The starting design is a nanobody (VHH) modelled against the serine/threonine-protein kinase RsbW from Thermonema, where it lies across several strands and the helices and loops beside them. All structures and outcomes here are computational predictions, untested by experiment.

Target sequence: MRLNLNIPYDSRYLSDLRRFVWRALHSLALSEITLNQLVLAVDEVCSNLIVHVPAASTDRIWVEIILKEDLLIIEIVDTSGRSAFDMKGYTPPRIQALIRSRRKGGLGLRLVRSIMDKVDVFEREGCRVWRLQKALVSEKAS

Starting nanobody: QVQLQESGGGLVQAGGSLRLSCAASGSSIAELQVGWYRQAPGKQREFVAISNFDFDIYAGSVKGRFTISRDNAKNTVYLQMNSLEPEDTAVYYCNVFRDYKDYWGQGTQVTVSA

Structure prediction before any mutation:
């Protein structure tokens, strides 16, 4: 499974994102608690990007959901670096330091880490990528 | 490489309608997110609409008046614009985002007179 959506850097579109994540994962026979937690984790990362990243009007948050066997991979791509880079002289803030800081946005980021088995931040093609991973346990077999 | 060509712009009176087309080549749009943006004089390019497989997203200023659609067989994206207002005057751009790259058309001018 590989599904994607992009939204503007605008909190008015977070409800569309939550619906996208819900619909993508609903078919996986997850518990309602697990499904809600996954939606919440994606919502928290994207909400933090909207609040903290200075984005141009054409920048977007791109979310991709990938399922490999029982490993769920959600990549959240901050594209603001590409647009700012094209404007010459702009250097995006280092979000890695925000991840290490338990104070700034810490409650939401701690929540994401408590839900996901692994959270990584790296750069790909000039974009900053948040990769969230969770090993899924099928409840249908138990 | 995706190439995009917009058409269907023109001059229209307030309250009127236009339909924009965006013909794509070099790749199929069937599995891609496609969108429309616009740029008014002196302003930055702004979001108008995005089409995803299962639902569409609109800017608040155009919701209820504009409809994005696609014809995958023709590899074409449309923007139906109804109840046009002078504030809708802009160059309208088709967009595809793929593999961390933006692809834009050259734009089509829409002018809405009072």
């Amino acid at each position: 499974m590989r599904l994607n959506l992009n939204i503007p850097y605008d909190s008015r579109y977070l409800s569309d994102l939550r619906r996208f994540v819900w619909r993508a994962l609903h078919s996986l026979a997850l518990s309602e608690i697990t499904l809600n937690q996954l939606v919440l984790a994606v919502d928290e990362v994207c909400s933090n990007l909207i609040v903290h990243v200075p984005a141009a009007s054409t920048d977007r948050i791109w979310v991709e959901i990938i399922l490999k066997e029982d490993l769920l991979i959600i990549e959240i791509v901050d594209t603001s670096g590409r647009s700012a880079f094209d404007m010459k002289g702009y250097t995006p803030p280092r979000i890695q330091a925000l991840i290490r800081s338990r104070r700034k946005g810490g409650l939401g980021l701690r929540l994401v880490r408590s839900i996901m088995d692994k959270v990584d931040v790296f750069e790909r093609e000039g974009c900053r990528v948040w990769r969230l991973q969770k090993a899924l346990v099928s409840e249908k077999a138990s | 490489q995706v190439q995009l060509q917009e058409s269907g712009g023109g001059l229209v009176q307030a309250g009127g309608s236009l339909r924009l087309s965006c013909a794509a080549s070099g790749s199929s749009i069937a599995e891609l997110q496609v969108g429309w943006y616009r740029q008014a004089p002196g302003k930055q390019r702004e979001f108008v609409a995005i089409s995803n497989f299962d639902f569409d997203i609109y800017a608040g200023s155009v919701k209820g008046r504009f409809t994005i659609s696609r014809d995958n067989a023709k590899n074409t994206v449309y923007l139906q614009m109804n109840s046009l207002e002078p504030e809708d005057t802009a160059v309208y751009y088709c967009n595809v985002f793929r593999d961390y790259k933006d692809y834009w058309g050259q734009g089509t001018q829409v002018t809405v007179s009072a």

Numbering is sequential along each chain and follows no antibody scheme. In CDR2, F55 and I57 cover a patch formed by target L5, Y13, D16, F20 and R23. In CDR3, F97 and Y100 meet the surface around target W62. Binder Q33 and N52 hydrogen-bond to the backbone of the target's N-terminal strand, while framework residues rest against nearby loops. Each step is compared with the reference, the best design up to that point.

Step 1 makes the CDR2 substitution F55V, and predicted affinity decreases. The phenylalanine lies against target L5, D16, F20 and R23, a span that valine may cover poorly. The variant has no reliable pose, so its own contacts are unknown.

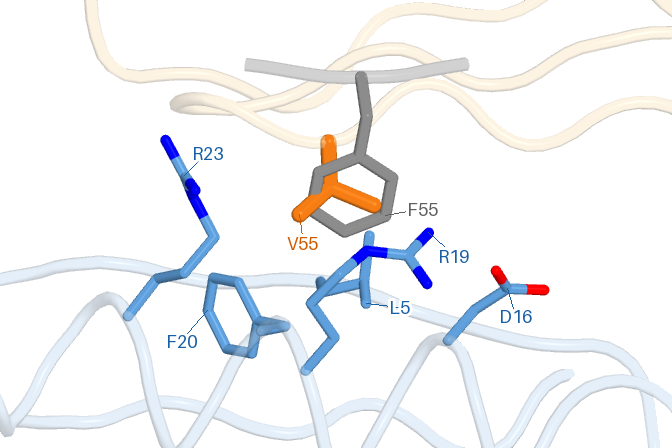
F55V near target L5, D16, R19, F20 and R23, with the old side chain in gray, the new one in orange and target residues in blue. Each close-up shows one of several predicted models, with close polar atoms joined by dashes; the description keeps to bonds found in a majority of the models.

Step 2, D54V in the same loop, is expected to reduce affinity. The aspartate only grazes target R23, and the variant cannot be placed with confidence, so the contacts do not explain the loss.

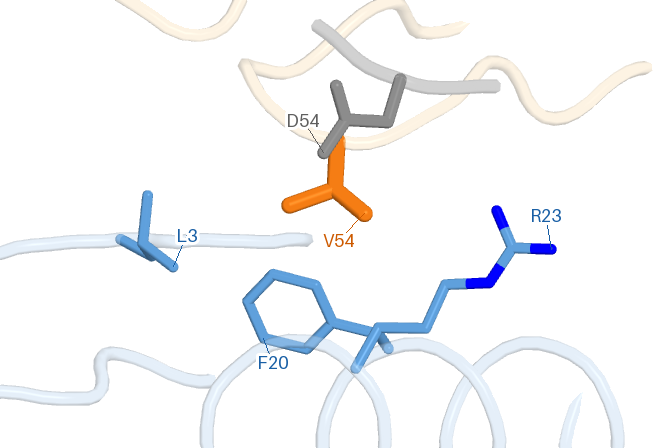
D54V beside target L3, F20 and R23.

Step 3 combines N52E, I57S and K101Y, and predicted affinity falls sharply. In the reference, N52 hydrogen-bonds to the backbone of target N4, I57 sits against target L5, Y13 and D16, and K101 of CDR3 hardly reaches target R82. Serine would remove nonpolar bulk at position 57, but the pose is uncertain and no single substitution can be blamed.

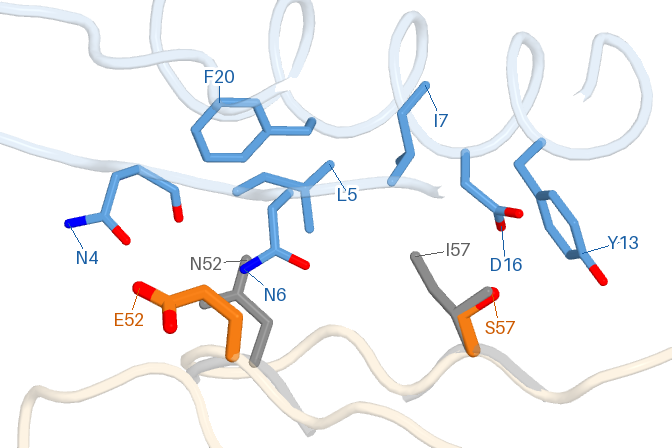
N52E and I57S, overlaid on the earlier design's pose, with target N4, L5, N6, I7, Y13, D16 and F20.

In step 4, Y100Q is expected to reduce affinity greatly. This CDR3 tyrosine contacts target W62, V77, R124, E125 and C127, and hydrogen-bonds to R124 and, through its backbone, to target R82. Glutamine can form hydrogen bonds but lacks the broad ring, which suggests that ring packing matters, although the variant's placement is unresolved.

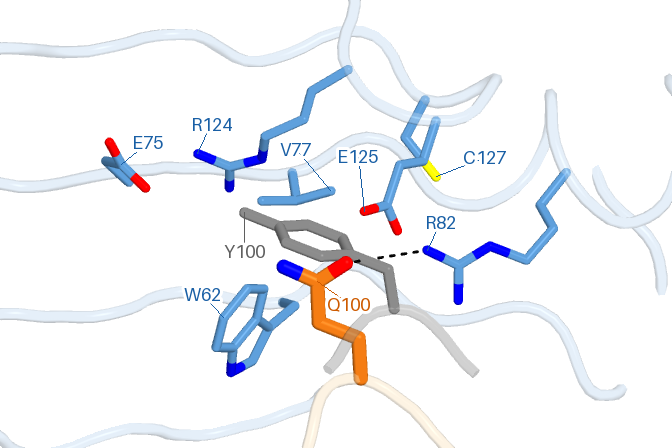
Y100Q among target W62, E75, V77, R82, R124, E125 and C127.

Step 5 introduces A59M, F97Y and Y100W, with a large decrease in predicted affinity. A59 of CDR2 only brushes target Y13, F97 rests on target R60, W62 and T79, and Y100 also meets W62. All the replacements are larger and may crowd the interface, but no dependable pose emerges and their effects cannot be separated.

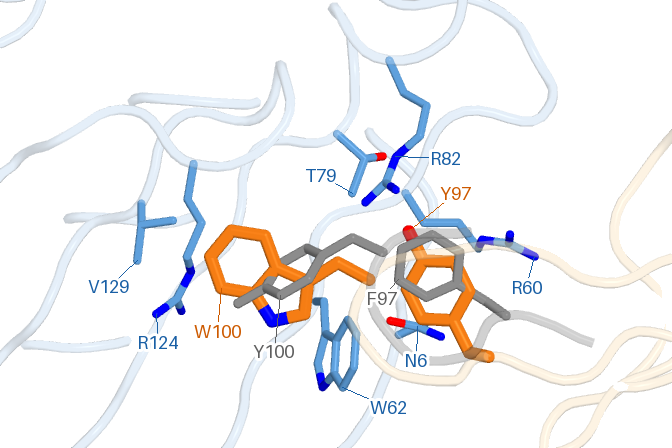
Y100W and F97Y with target N6, R60, W62, T79, R82, R124 and V129.

With I57W in step 6, predicted affinity drops steeply. The isoleucine fits against target L5, Y13 and D16, where a rigid indole may be too bulky. There is no trustworthy pose to confirm this.

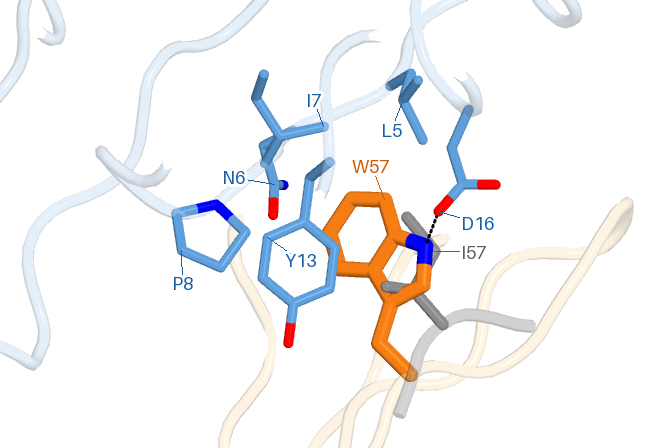
I57W near target L5, N6, I7, P8, Y13 and D16.

Step 7, F97W in CDR3, is expected to enhance affinity. Tryptophan keeps the contacts with target W62 and T79 and exchanges target R60 for V77, so its larger ring plausibly covers this partly nonpolar surface better. Binder Q33 shifts its packing from target N6 to N4, and the hydrogen bonds from Q33 and N52 to the N6 and N4 backbones, respectively, are lost. The variant becomes the reference.

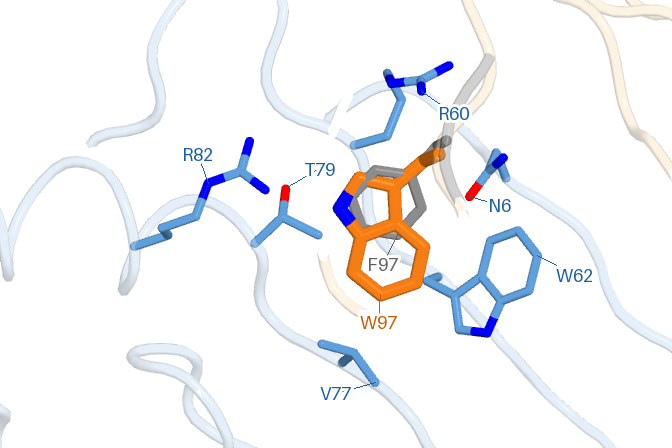
F97W with target N6, R60, W62, V77, T79 and R82.

Step 8 adds N95L, also in CDR3, and predicted affinity increases. The asparagine hydrogen-bonds to target R60, whereas leucine makes no lasting target contact, so the benefit is probably indirect, perhaps through how the loop is seated. Binder Q33 and N52 recover the hydrogen bonds just lost, and W97 moves from target V77 and T79 toward N6. The reference now carries F97W and N95L.

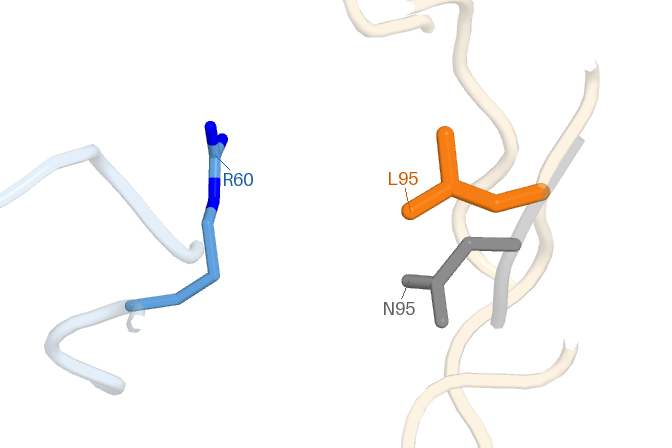
N95L beside target R60.

Step 9 brings together I50V, I57E and Y100L, which are expected to reduce affinity substantially. They shorten a CDR2 side chain touching target N6, put a negative charge near target D16, and remove the tyrosine that lies on target W62 and V77 and now hydrogen-bonds to E64 and R124. Any of these could contribute, and the variant has no clear pose.

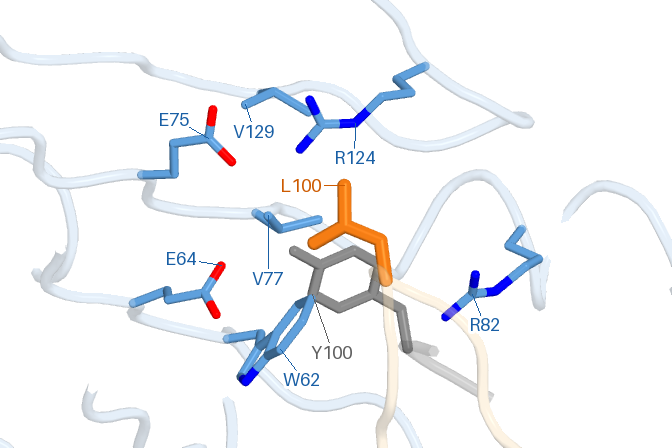
Y100L among target W62, E64, E75, V77, R82, R124 and V129.

Step 10 applies F55V to the current reference, and predicted affinity decreases. Phenylalanine reaches target L5, D16, R19, F20 and R23, while valine retains only F20. Binder N52 also loses target L5, consistent with poorer coverage of this patch.

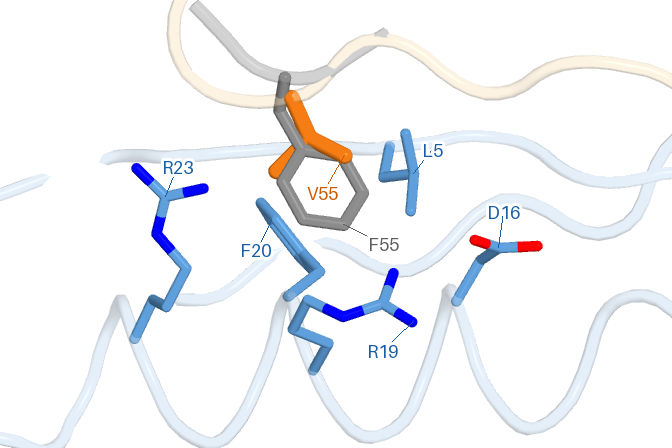
F55V with target L5, D16, R19, F20 and R23.

For I57V in step 11, the computed loss of affinity is large. Valine still touches target Y13 and D16 but no longer reaches L5, and binder F55 loses target D16. Isoleucine's extra carbon appears to bridge the gap between the target's helix and strand.

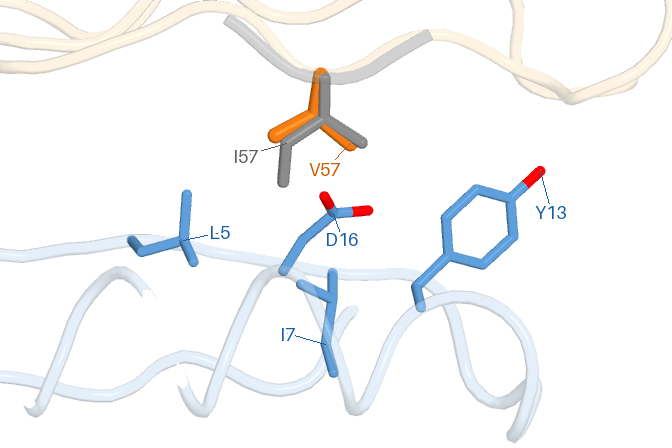
I57V near target L5, I7, Y13 and D16.

Step 12 returns to D54V, and predicted affinity is essentially unchanged. In this reference the aspartate forms a salt bridge with target R23, which valine trades for nonpolar contact with target F20, while binder I50 and F55 lose target N6 and L5, respectively. Gains and losses may cancel, and the substitution is not kept.

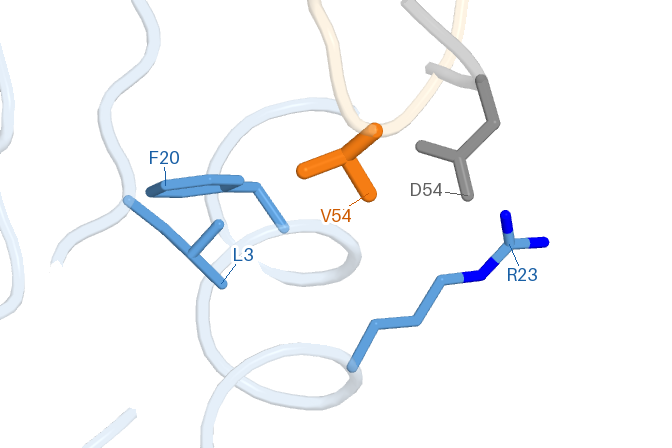
D54V with target L3, F20 and R23.

Step 13, F55D, is expected to reduce affinity markedly. Aspartate forms salt bridges with target R19 and R23 but gives up the ring's packing, including that on target L5 and F20. Charge pairing at these flexible arginines apparently cannot replace burial of the nonpolar surface beside them.

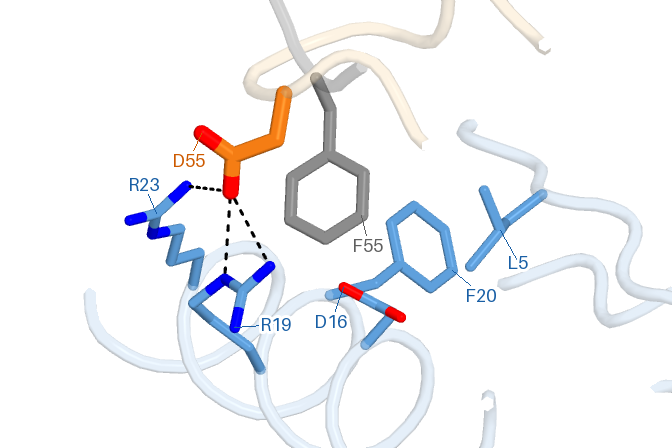
F55D near target L5, D16, R19, F20 and R23.

Step 14 combines D54V, F55V and K101R, and predicted affinity increases. V54 replaces the salt bridge with packing against target L3, F20 and R23, and its backbone hydrogen-bonds to R23. V55 reaches target L5, R19, F20 and R23, most of the phenylalanine's footprint. Where lysine made only glancing contact, R101 forms a salt bridge with target D86 and lies against target R82, despite their like charges.

Neither valine helps alone, so the pair may fit the patch cooperatively, or the arginine may supply the gain; no variant separates these possibilities. All three substitutions enter the reference.

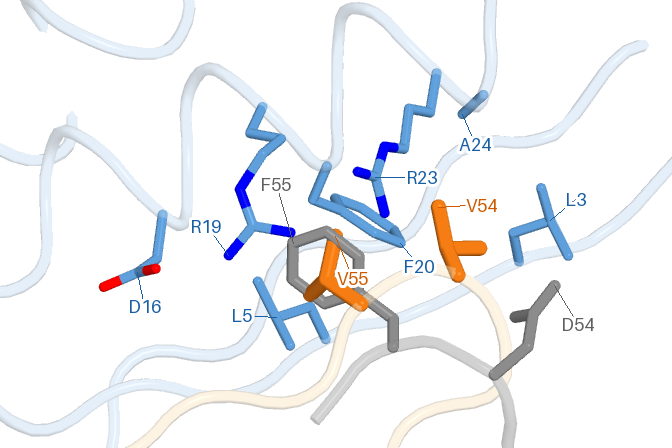
F55V and D54V with target L3, L5, D16, R19, F20, R23 and A24.

In step 15, E31D leaves predicted affinity about the same. Neither acidic side chain at this CDR1 position contacts the target consistently, and the reference keeps E31.

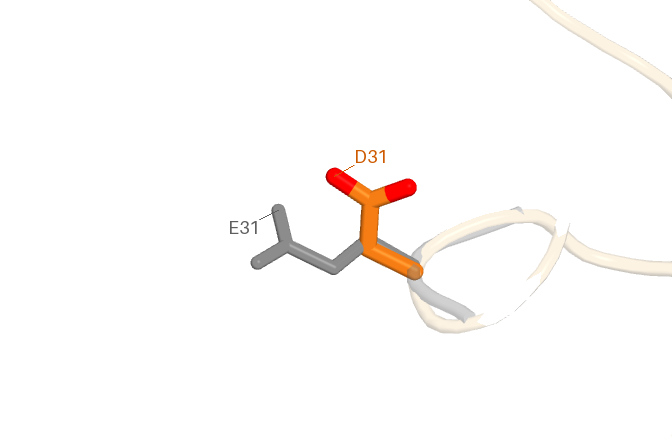
E31D, with no target residue close enough to draw.

Step 16 makes the reversion L95N, and predicted affinity decreases sharply. Asparagine regains its hydrogen bond to target R60, and binder Y100 gains contacts with target R82 and R124. However, binder Q33 loses its hydrogen bond to target N4, and framework Q44 and F47 lose target S57 and R60, respectively. As in step 8, leucine seems to help by positioning other parts of the interface.

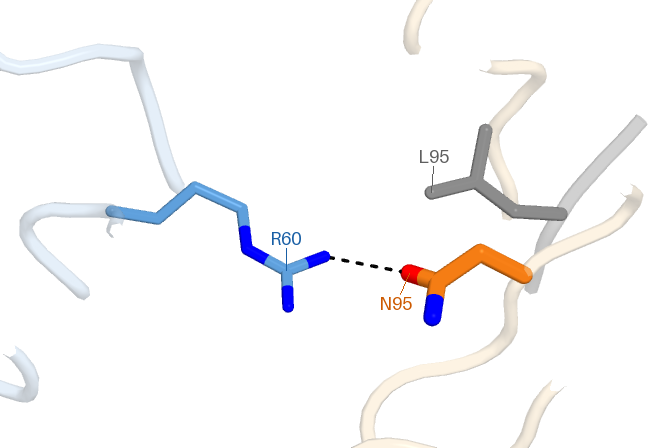
L95N beside target R60.

Step 17 joins E31D, I57V and L95N, and is expected to reduce affinity greatly. Position 31 stays clear of the target, V57 falls short of target L5, and N95 again bonds to target R60. The individual substitutions point to I57V and L95N as the likely causes.

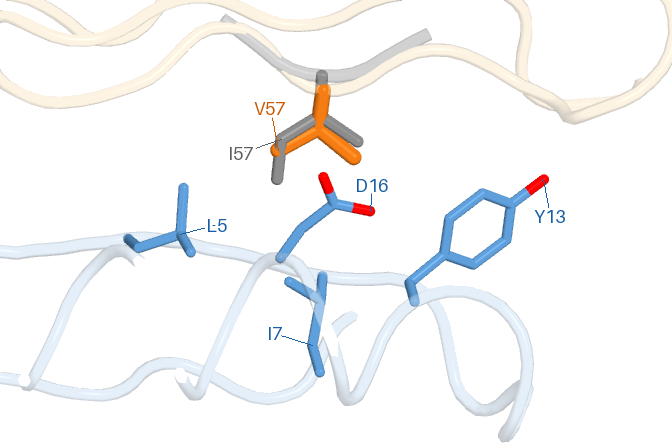
I57V with target L5, I7, Y13 and D16.

With A30S in step 18, predicted affinity holds roughly steady. Neither alanine nor serine at this CDR1 site makes a persistent target contact, and the substitution is not retained.

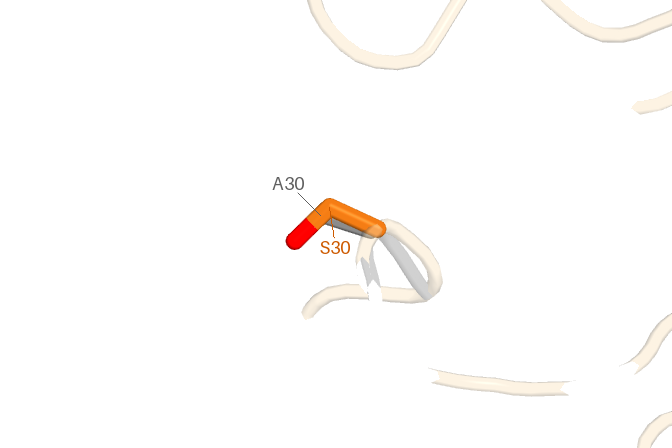
A30S, with no target residue near enough to show.

The best design overall is that of step 14, which carries D54V, F55V, N95L, F97W and K101R. Its interface is modelled with confidence, and its predicted affinity is far higher than that of the starting nanobody.

Final nanobody: QVQLQESGGGLVQAGGSLRLSCAASGSSIAELQVGWYRQAPGKQREFVAISNFVVDIYAGSVKGRFTISRDNAKNTVYLQMNSLEPEDTAVYYCLVWRDYRDYWGQGTQVTVSA

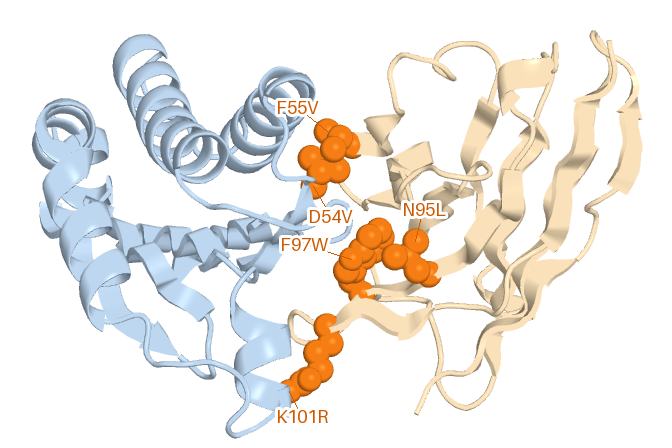
The final complex, with the target in pale blue, the binder in pale orange and the side chains that differ from the start as orange spheres.

The predictions favor a binder that covers two largely nonpolar regions of RsbW. Around target L5, Y13 and F20, binder position 57 does best with isoleucine, ahead of both the smaller valine and the larger tryptophan. Position 55 needs nonpolar coverage, from phenylalanine or from valine accompanied by V54 and R101. Around target W62, the preferred binder residues are tryptophan at 97 and tyrosine at 100, supported by leucine at 95 even though it makes no steady target contact. Binder Q33 and N52 supply hydrogen bonds to the target's N-terminal strand, and R101 pairs with target D86, though their separate contributions are untested.

The predictions disfavor trading packing for salt bridges at binder position 55, replacing the ring at 100 with glutamine, and restoring asparagine at 95 despite its hydrogen bond. Conservative substitutions at 30 and 31 make little difference.